Scientist: The target is a promiscuous bacterial acyl-CoA thioesterase, with this sequence: MTKEQVNKKAMSESKSIKTSQVYPQDTNHLHTMFGGILMANVDEIAAITAVKHAGNSVVTASTDSVDFLLPIKNGDILSYEAMVSYTGSSSMEICVQIIIEDVFEGERKLAALSFLTFVALDENGKPVRVPQVYPEDKVEKWFHETAPQRVARRKERRDESKNTIEYLSKIQHIEN

The starting minibinder is: MLEEILGLSPSEAYKAQNAFRALVDADFDGGGLDDEDRAEAEAFARVLRRKAQQDPDNEDLQQFAVAFISMFEERQQ

Backbone model:
Amino acid sequence: MTKEQVNKKAMSESKSIKTSQVYPQDTNHLHTMFGGILMANVDEIAAITAVKHAGNSVVTASTDSVDFLLPIKNGDILSYEAMVSYTGSSSMEICVQIIIEDVFEGERKLAALSFLTFVALDENGKPVRVPQVYPEDKVEKWFHETAPQRVARRKERRDESKNTIEYLSKIQHIEN
Amino acid sequence: MLEEILGLSPSEAYKAQNAFRALVDADFDGGGLDDEDRAEAEAFARVLRRKAQQDPDNEDLQQFAVAFISMFEERQQ
Repeated sequence: MTKEQVNKKAMSESKSIKTSQVYPQDTNHLHTMFGGILMANVDEIAAITAVKHAGNSVVTASTDSVDFLLPIKNGDILSYEAMVSYTGSSSMEICVQIIIEDVFEGERKLAALSFLTFVALDENGKPVRVPQVYPEDKVEKWFHETAPQRVARRKERRDESKNTIEYLSKIQHIEN
Repeated sequence: MLEEILGLSPSEAYKAQNAFRALVDADFDGGGLDDEDRAEAEAFARVLRRKAQQDPDNEDLQQFAVAFISMFEERQQ
């Protein structure tokens, strides 16, 4: 046997949930939550989830995308639900679902979806291996199995951004 | 973050972070870097080595440099 095979974790083992209520100081004058405050909460729970999974310190590599699906308003009750959706050798992708909970109507509505990536580091700052994840339910399976597509899309976005930055560098020198 | 730690302009910080993201994505799929990403990662590995030597007491810089360079070297043959 190989003891290295035990470096697997079910995606459910590292899940993290944070609930909170949206207060006026979290919103603009239209009573919609500031995106920056939302992302700060997302980054925090994602980092906690990554640390729980790796058992080591982590560093954020990217906040890849946020899909805002519904406005989040003053007084809403939010559930931030994070899971490790995919892993490399030392890298982790965290999926965070931001859910508006209507406790009076018994409804849950997905308001935002975010993916973040982290690298686990040992005490010397070197990348360290993380447990590989496996899905156990349909939602976990969807996020886990579609992760290679997200990796490919992140590369496409980086390439597109590089081309845009190159173009703007040339034009801004002239236009300034 | 990287702007403050490394003393980089916003443009330089963007390029450094982009190179790091490329290394991380390569770790996910077990593949290598394409030629452009490899060249950019190599360039920033050299910058980080120089800056780390120039500022040995900057723990955040040392940690980031070790992580970046270690990931880059794993993608070399």

Colleague: The structures and binding effects discussed here may be plausible, but all are computed and none is measured.

Scientist: What happens when the binder takes Tyr14Gln, Val24Leu and Asp27Tyr together?

Colleague: This mutant is predicted to impair binding severely, and no reliable bound arrangement emerges. In the starting design, Tyr14 rests on the target's Ser161 and Ile165, Val24 on its Ala61 and Val119, and Asp27 hydrogen-bonds to its loop at Ser89 to Ser91. Tyrosine may be too bulky for that loop, but the three effects cannot be separated. The starting design remains the template, the best so far.

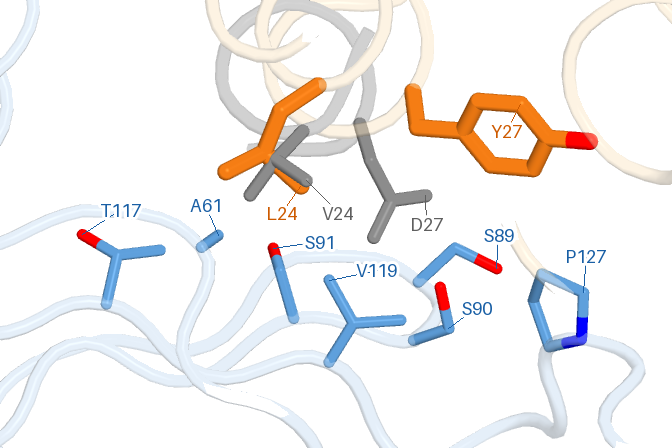
Asp27Tyr and Val24Leu near the target's Ala61, Ser89 to Ser91 and Val119, with old side chains gray, new ones orange and target residues blue. The close-ups each come from a single predicted structure, whose polar contacts are dashed; the text follows the consensus of the predictions, so the two can differ.

Scientist: How about Val24Tyr, Asp25Glu and Glu36Asp?

Colleague: Predicted binding is greatly impaired, and the binder's placement is uncertain. The template's Asp25 forms salt bridges with the target's Arg154 and Arg158, and its Glu36 with Lys162. Both substitutions keep the charge but alter its reach, while tyrosine puts a large ring in valine's place. Any of these could be responsible, and none is kept.

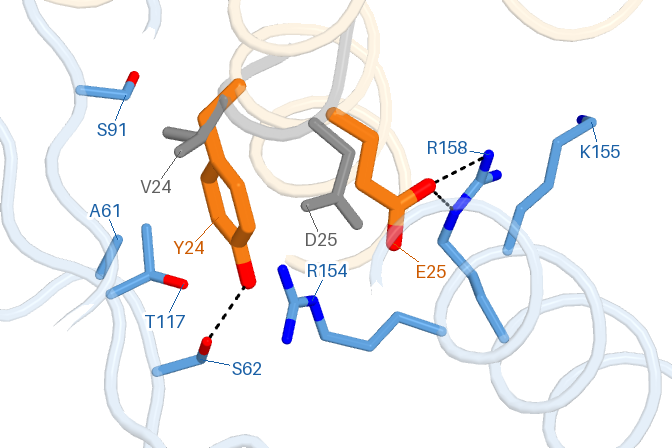
Val24Tyr and Asp25Glu with the target's Ala61, Ser62, Arg154, Lys155 and Arg158.

Scientist: What does Ala67Ser do, in the binder's fourth helix?

Colleague: It is predicted to leave binding about the same. Alanine only grazes the target's Leu121, Gly125 and Pro127, whereas serine hydrogen-bonds to the Gly125 backbone. That bond may merely repay the cost of taking water away from the hydroxyl. Alanine stays.

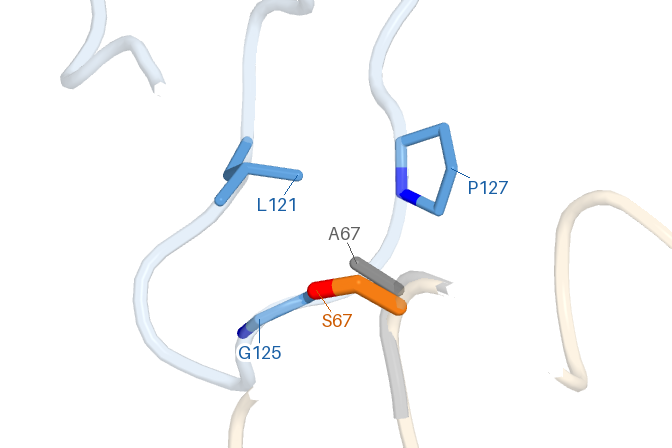
Ala67Ser beside the target's Leu121, Gly125 and Pro127.

Scientist: And Phe28Leu, in the second helix?

Colleague: Leucine is predicted to improve binding. Phenylalanine lies against the target's Tyr86, Thr87, Ser91, Met92, Glu93, Thr117 and Val151. Leucine gives up Glu93 and Val151 but holds the rest, and the binder's Asp29 now meets Val151. A smaller, flexible hydrophobic side chain may settle against these strands more easily than a rigid ring. This mutant becomes the template.

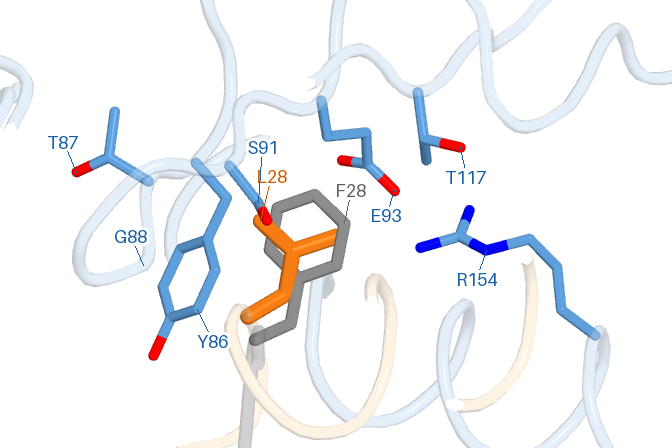
Phe28Leu among the target's Tyr86, Thr87, Ser91, Glu93 and Thr117.

Scientist: What comes of Val66Thr?

Colleague: No real change in binding is predicted. Both side chains sit against the target's Gly125 and Lys126. Threonine has nearly valine's shape, and this loop seems indifferent to a hydroxyl replacing a methyl. The template keeps valine.

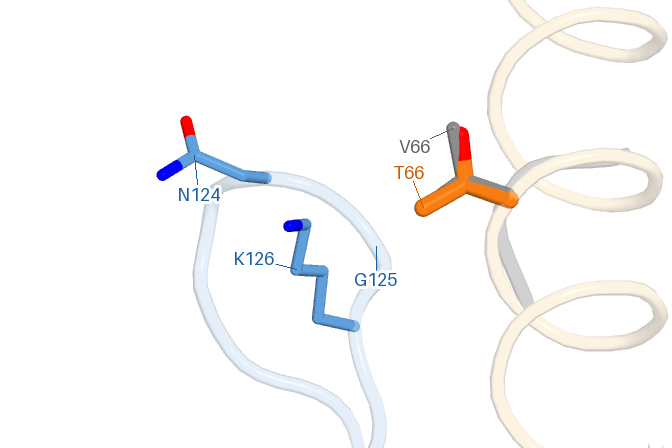
Val66Thr next to the target's Asn124, Gly125 and Lys126.

Scientist: Does reversing a charge with Arg21Glu matter?

Colleague: Predicted binding hardly moves. Arginine hydrogen-bonds to the backbone of the target's Ala61 and touches Ser62. Glutamate loses that bond, keeps Ser62 and forms salt bridges with the target's Arg157 and Arg158. Meanwhile the binder's Phe20 gains contact with Val119, and its Gln63 leaves Leu121. The gains and losses may cancel, and the template is unchanged.

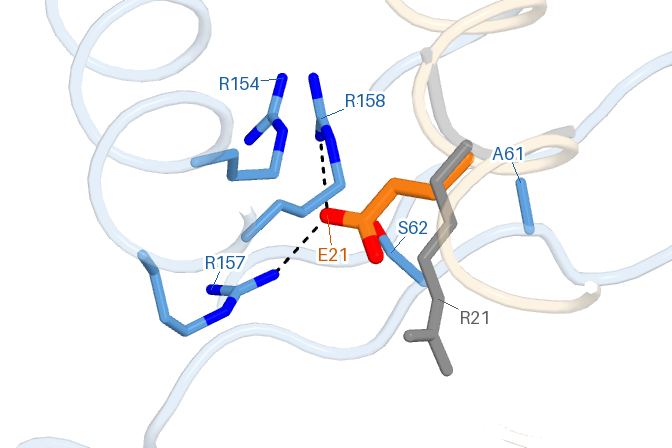
Arg21Glu with the target's Ala61, Ser62, Arg157 and Arg158.

Scientist: What about Phe20Lys, Asp27Val and Asp29His together?

Colleague: They are predicted to impair binding sharply, leaving no trustworthy model of the complex. In the template, Phe20 covers the target's Val59 and Ala61, a nonpolar patch ill suited to lysine's charge. Valine's side chain cannot make Asp27's hydrogen bonds, and histidine changes the residue touching the target's Val151. The blame cannot be divided, and all three are dropped.

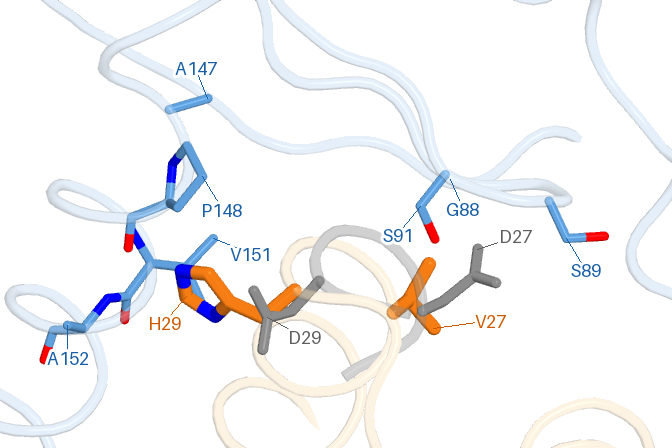
Asp27Val and Asp29His, laid onto the template's pose, near the target's Gly88, Ser89, Ser91 and Val151.

Scientist: How does Ala22Asp fare?

Colleague: Binding is predicted to stay much as it is. Alanine scarcely reaches the target's Arg158, while aspartate forms salt bridges with it and Lys155. Both already have acidic partners on the binder, which may explain why another adds so little. It is not adopted.

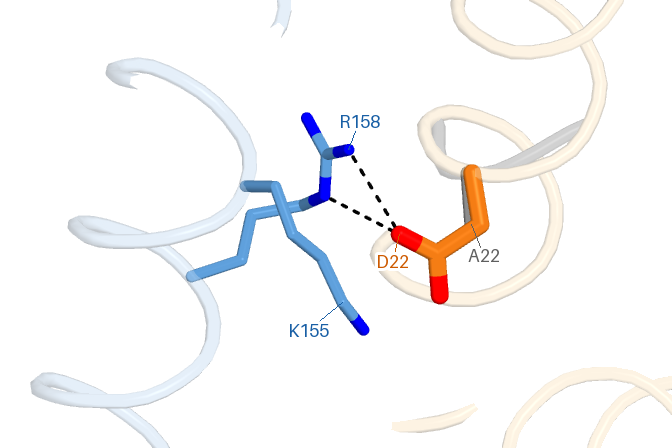
Ala22Asp facing the target's Lys155 and Arg158.

Scientist: And Met1Ser, Arg21Glu and Ala67Leu in one mutant?

Colleague: The combination is predicted to improve binding. Binder position 1 has no lasting target contact before or after. Glu21 again gives up the Ala61 hydrogen bond and lies against the target's Ser62 and Arg158, this time without salt bridges. In the current template, Ala67 touches the target's Leu121 and has a backbone hydrogen bond with Gly125. Leucine loses that bond but spans Val59, Leu121 and Pro127, while the binder's Gln63 and Val66 let go of Leu121 and Gly125, respectively.

Since Arg21Glu alone is neutral, fuller coverage of that hydrophobic patch is a plausible cause, although no mutant isolates Ala67Leu. All three substitutions enter the template.

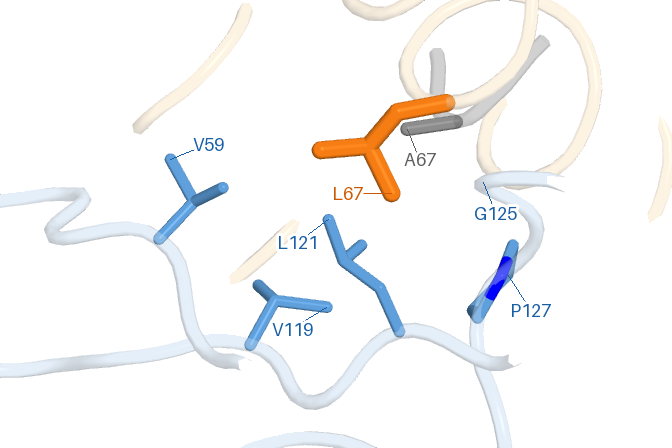
Ala67Leu with the target's Val59, Leu121, Gly125 and Pro127.

Scientist: What is the effect of Asn18Met, Gln53Glu and Asp55Asn?

Colleague: Essentially none on predicted binding. Methionine leans on the target's Arg158 as asparagine does, and binder positions 53 and 55 make no consistent contact in either form. The salt bridge from the binder's Glu36 to the target's Lys162 disappears without evident cost. The template stands.

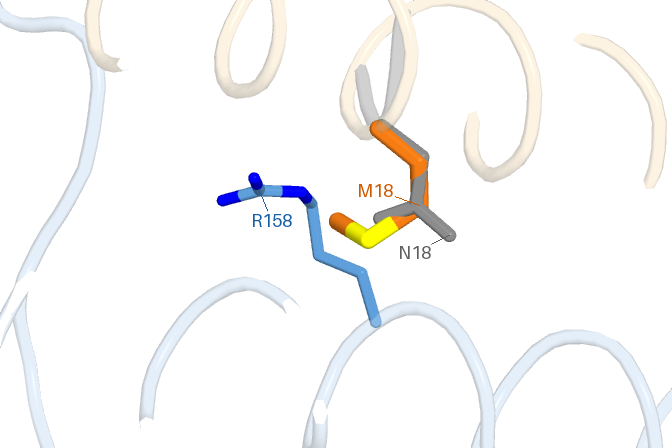
Asn18Met beside the target's Arg158.

Scientist: What does Asp27Leu do?

Colleague: It is predicted to impair binding heavily. Aspartate nestles against the target's Gly88, Ser89 and Ser91, hydrogen-bonding to the backbone of Ser89, Ser90 and Ser91 and to the Ser91 side chain. Leucine is similar in size but only brushes the loop. The binder's Leu28 gains a backbone hydrogen bond to Ser91 but loses Thr117, and its Asp34 comes close to the target's like-charged Asp159.

The loop probably needs a compact hydrogen-bond acceptor, which would also fit the mutants carrying tyrosine or valine here. Aspartate stays.

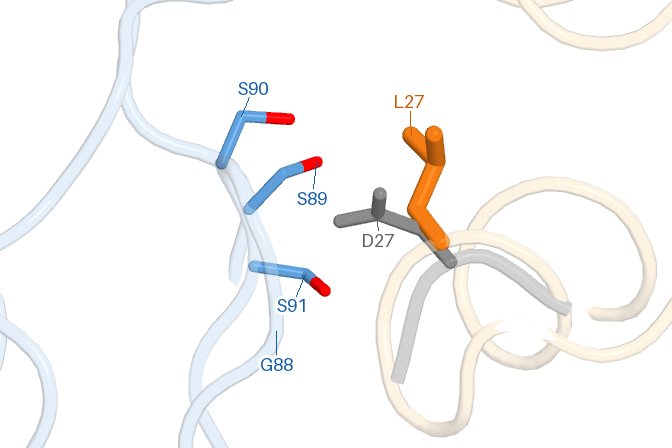
Asp27Leu at the target's Gly88, Ser89, Ser90 and Ser91.

Scientist: How about Tyr14Arg?

Colleague: The prediction is for roughly unchanged binding. Tyrosine hydrogen-bonds to the target's Ser161 and lies against both it and Ile165. Arginine retains only Ile165, so the Ser161 interaction appears dispensable. The template keeps tyrosine.

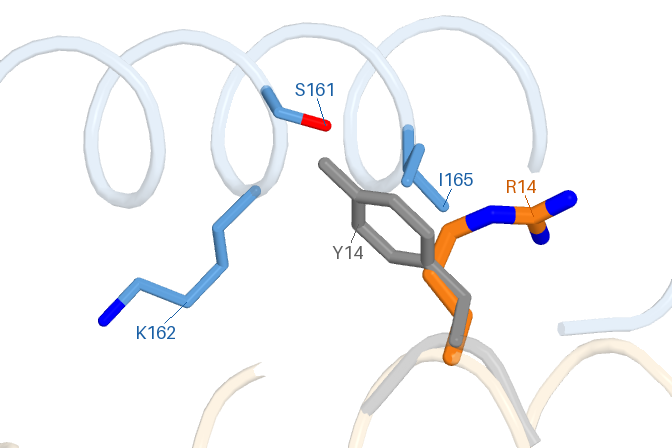
Tyr14Arg near the target's Ser161, Lys162 and Ile165.

Scientist: And Asn18Met by itself?

Colleague: Alone, too, it makes little difference to predicted binding. Either residue touches the target's Arg158, suggesting that this spot accepts polar and nonpolar side chains alike. The binder's Glu36 again loses its salt bridge to Lys162. Asparagine is retained.

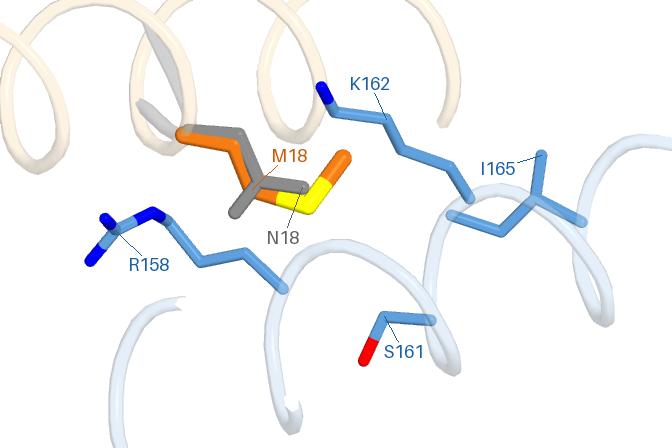
Asn18Met with the target's Arg158, Ser161, Lys162 and Ile165.

Scientist: What happens with Glu74Gln, near the binder's C-terminus?

Colleague: Modelled binding holds level. Glutamate and glutamine both just skim the target's Pro127, so the charge seems to have little to do there. The template does not change.

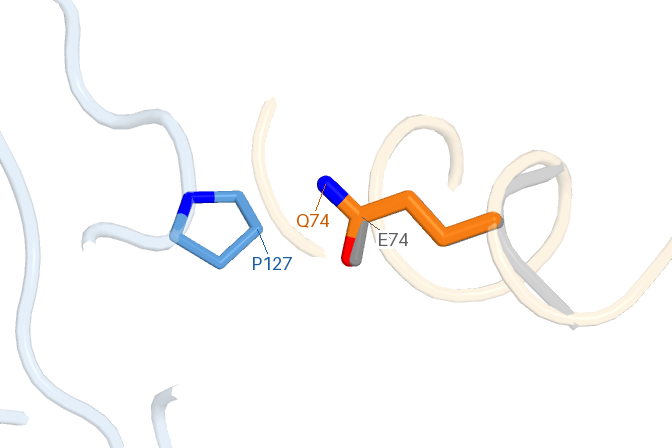
Glu74Gln near the target's Pro127.

Scientist: And Glu74Asp?

Colleague: That is also predicted to be neutral for binding. The shorter side chain loses even the faint contact with the target's Pro127, which apparently contributes little. Glutamate stays.

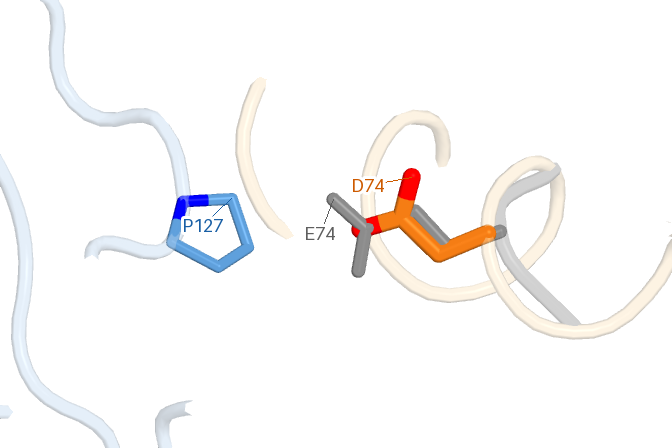
Glu74Asp with the target's Pro127.

Scientist: Which design comes out best overall?

Colleague: The one carrying Met1Ser, Arg21Glu, Phe28Leu and Ala67Leu. It is predicted to bind far better than the starting design, with a confidently modelled interface. Its sequence is: SLEEILGLSPSEAYKAQNAFEALVDADLDGGGLDDEDRAEAEAFARVLRRKAQQDPDNEDLQQFAVLFISMFEERQQ

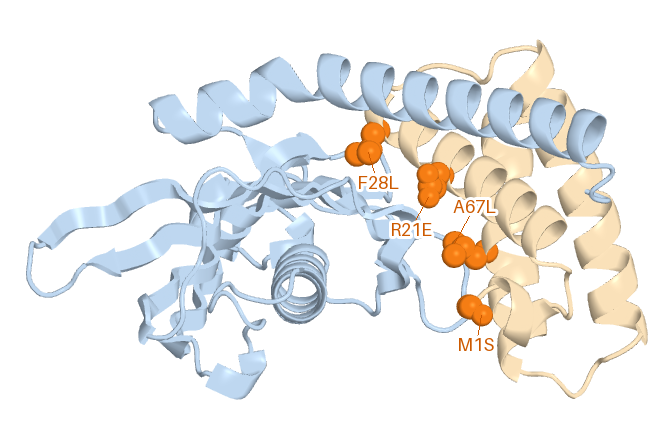
The final complex, with the target pale blue, the binder pale orange and side chains that differ from the start as orange spheres.

Scientist: So what does this target want from a binder?

Colleague: Most clearly, the predictions favor aspartate at binder position 27, hydrogen-bonding to the target's Ser89 to Ser91, and leucine over phenylalanine at 28. They also favor designs that cover the target's Val59, Ala61, Val119, Leu121 and Pro127 with hydrophobic side chains, here Phe20, Val24, Leu67 and Met71. The binder's acidic Asp25, Asp34, Asp37 and Glu40 complement the target's Arg154, Lys155, Arg158 and Lys162. The individual worth of these hydrophobic and acidic residues is not established.

Binder positions 14, 18, 21, 22, 66 and 74 tolerate the single substitutions tried, and extra salt bridges or hydrogen bonds bring no predicted gain by themselves. Avoid a hydrophobic side chain at 27. Be wary also of bulk at 24 or a charge at 20, though the evidence against those comes only from combined substitutions.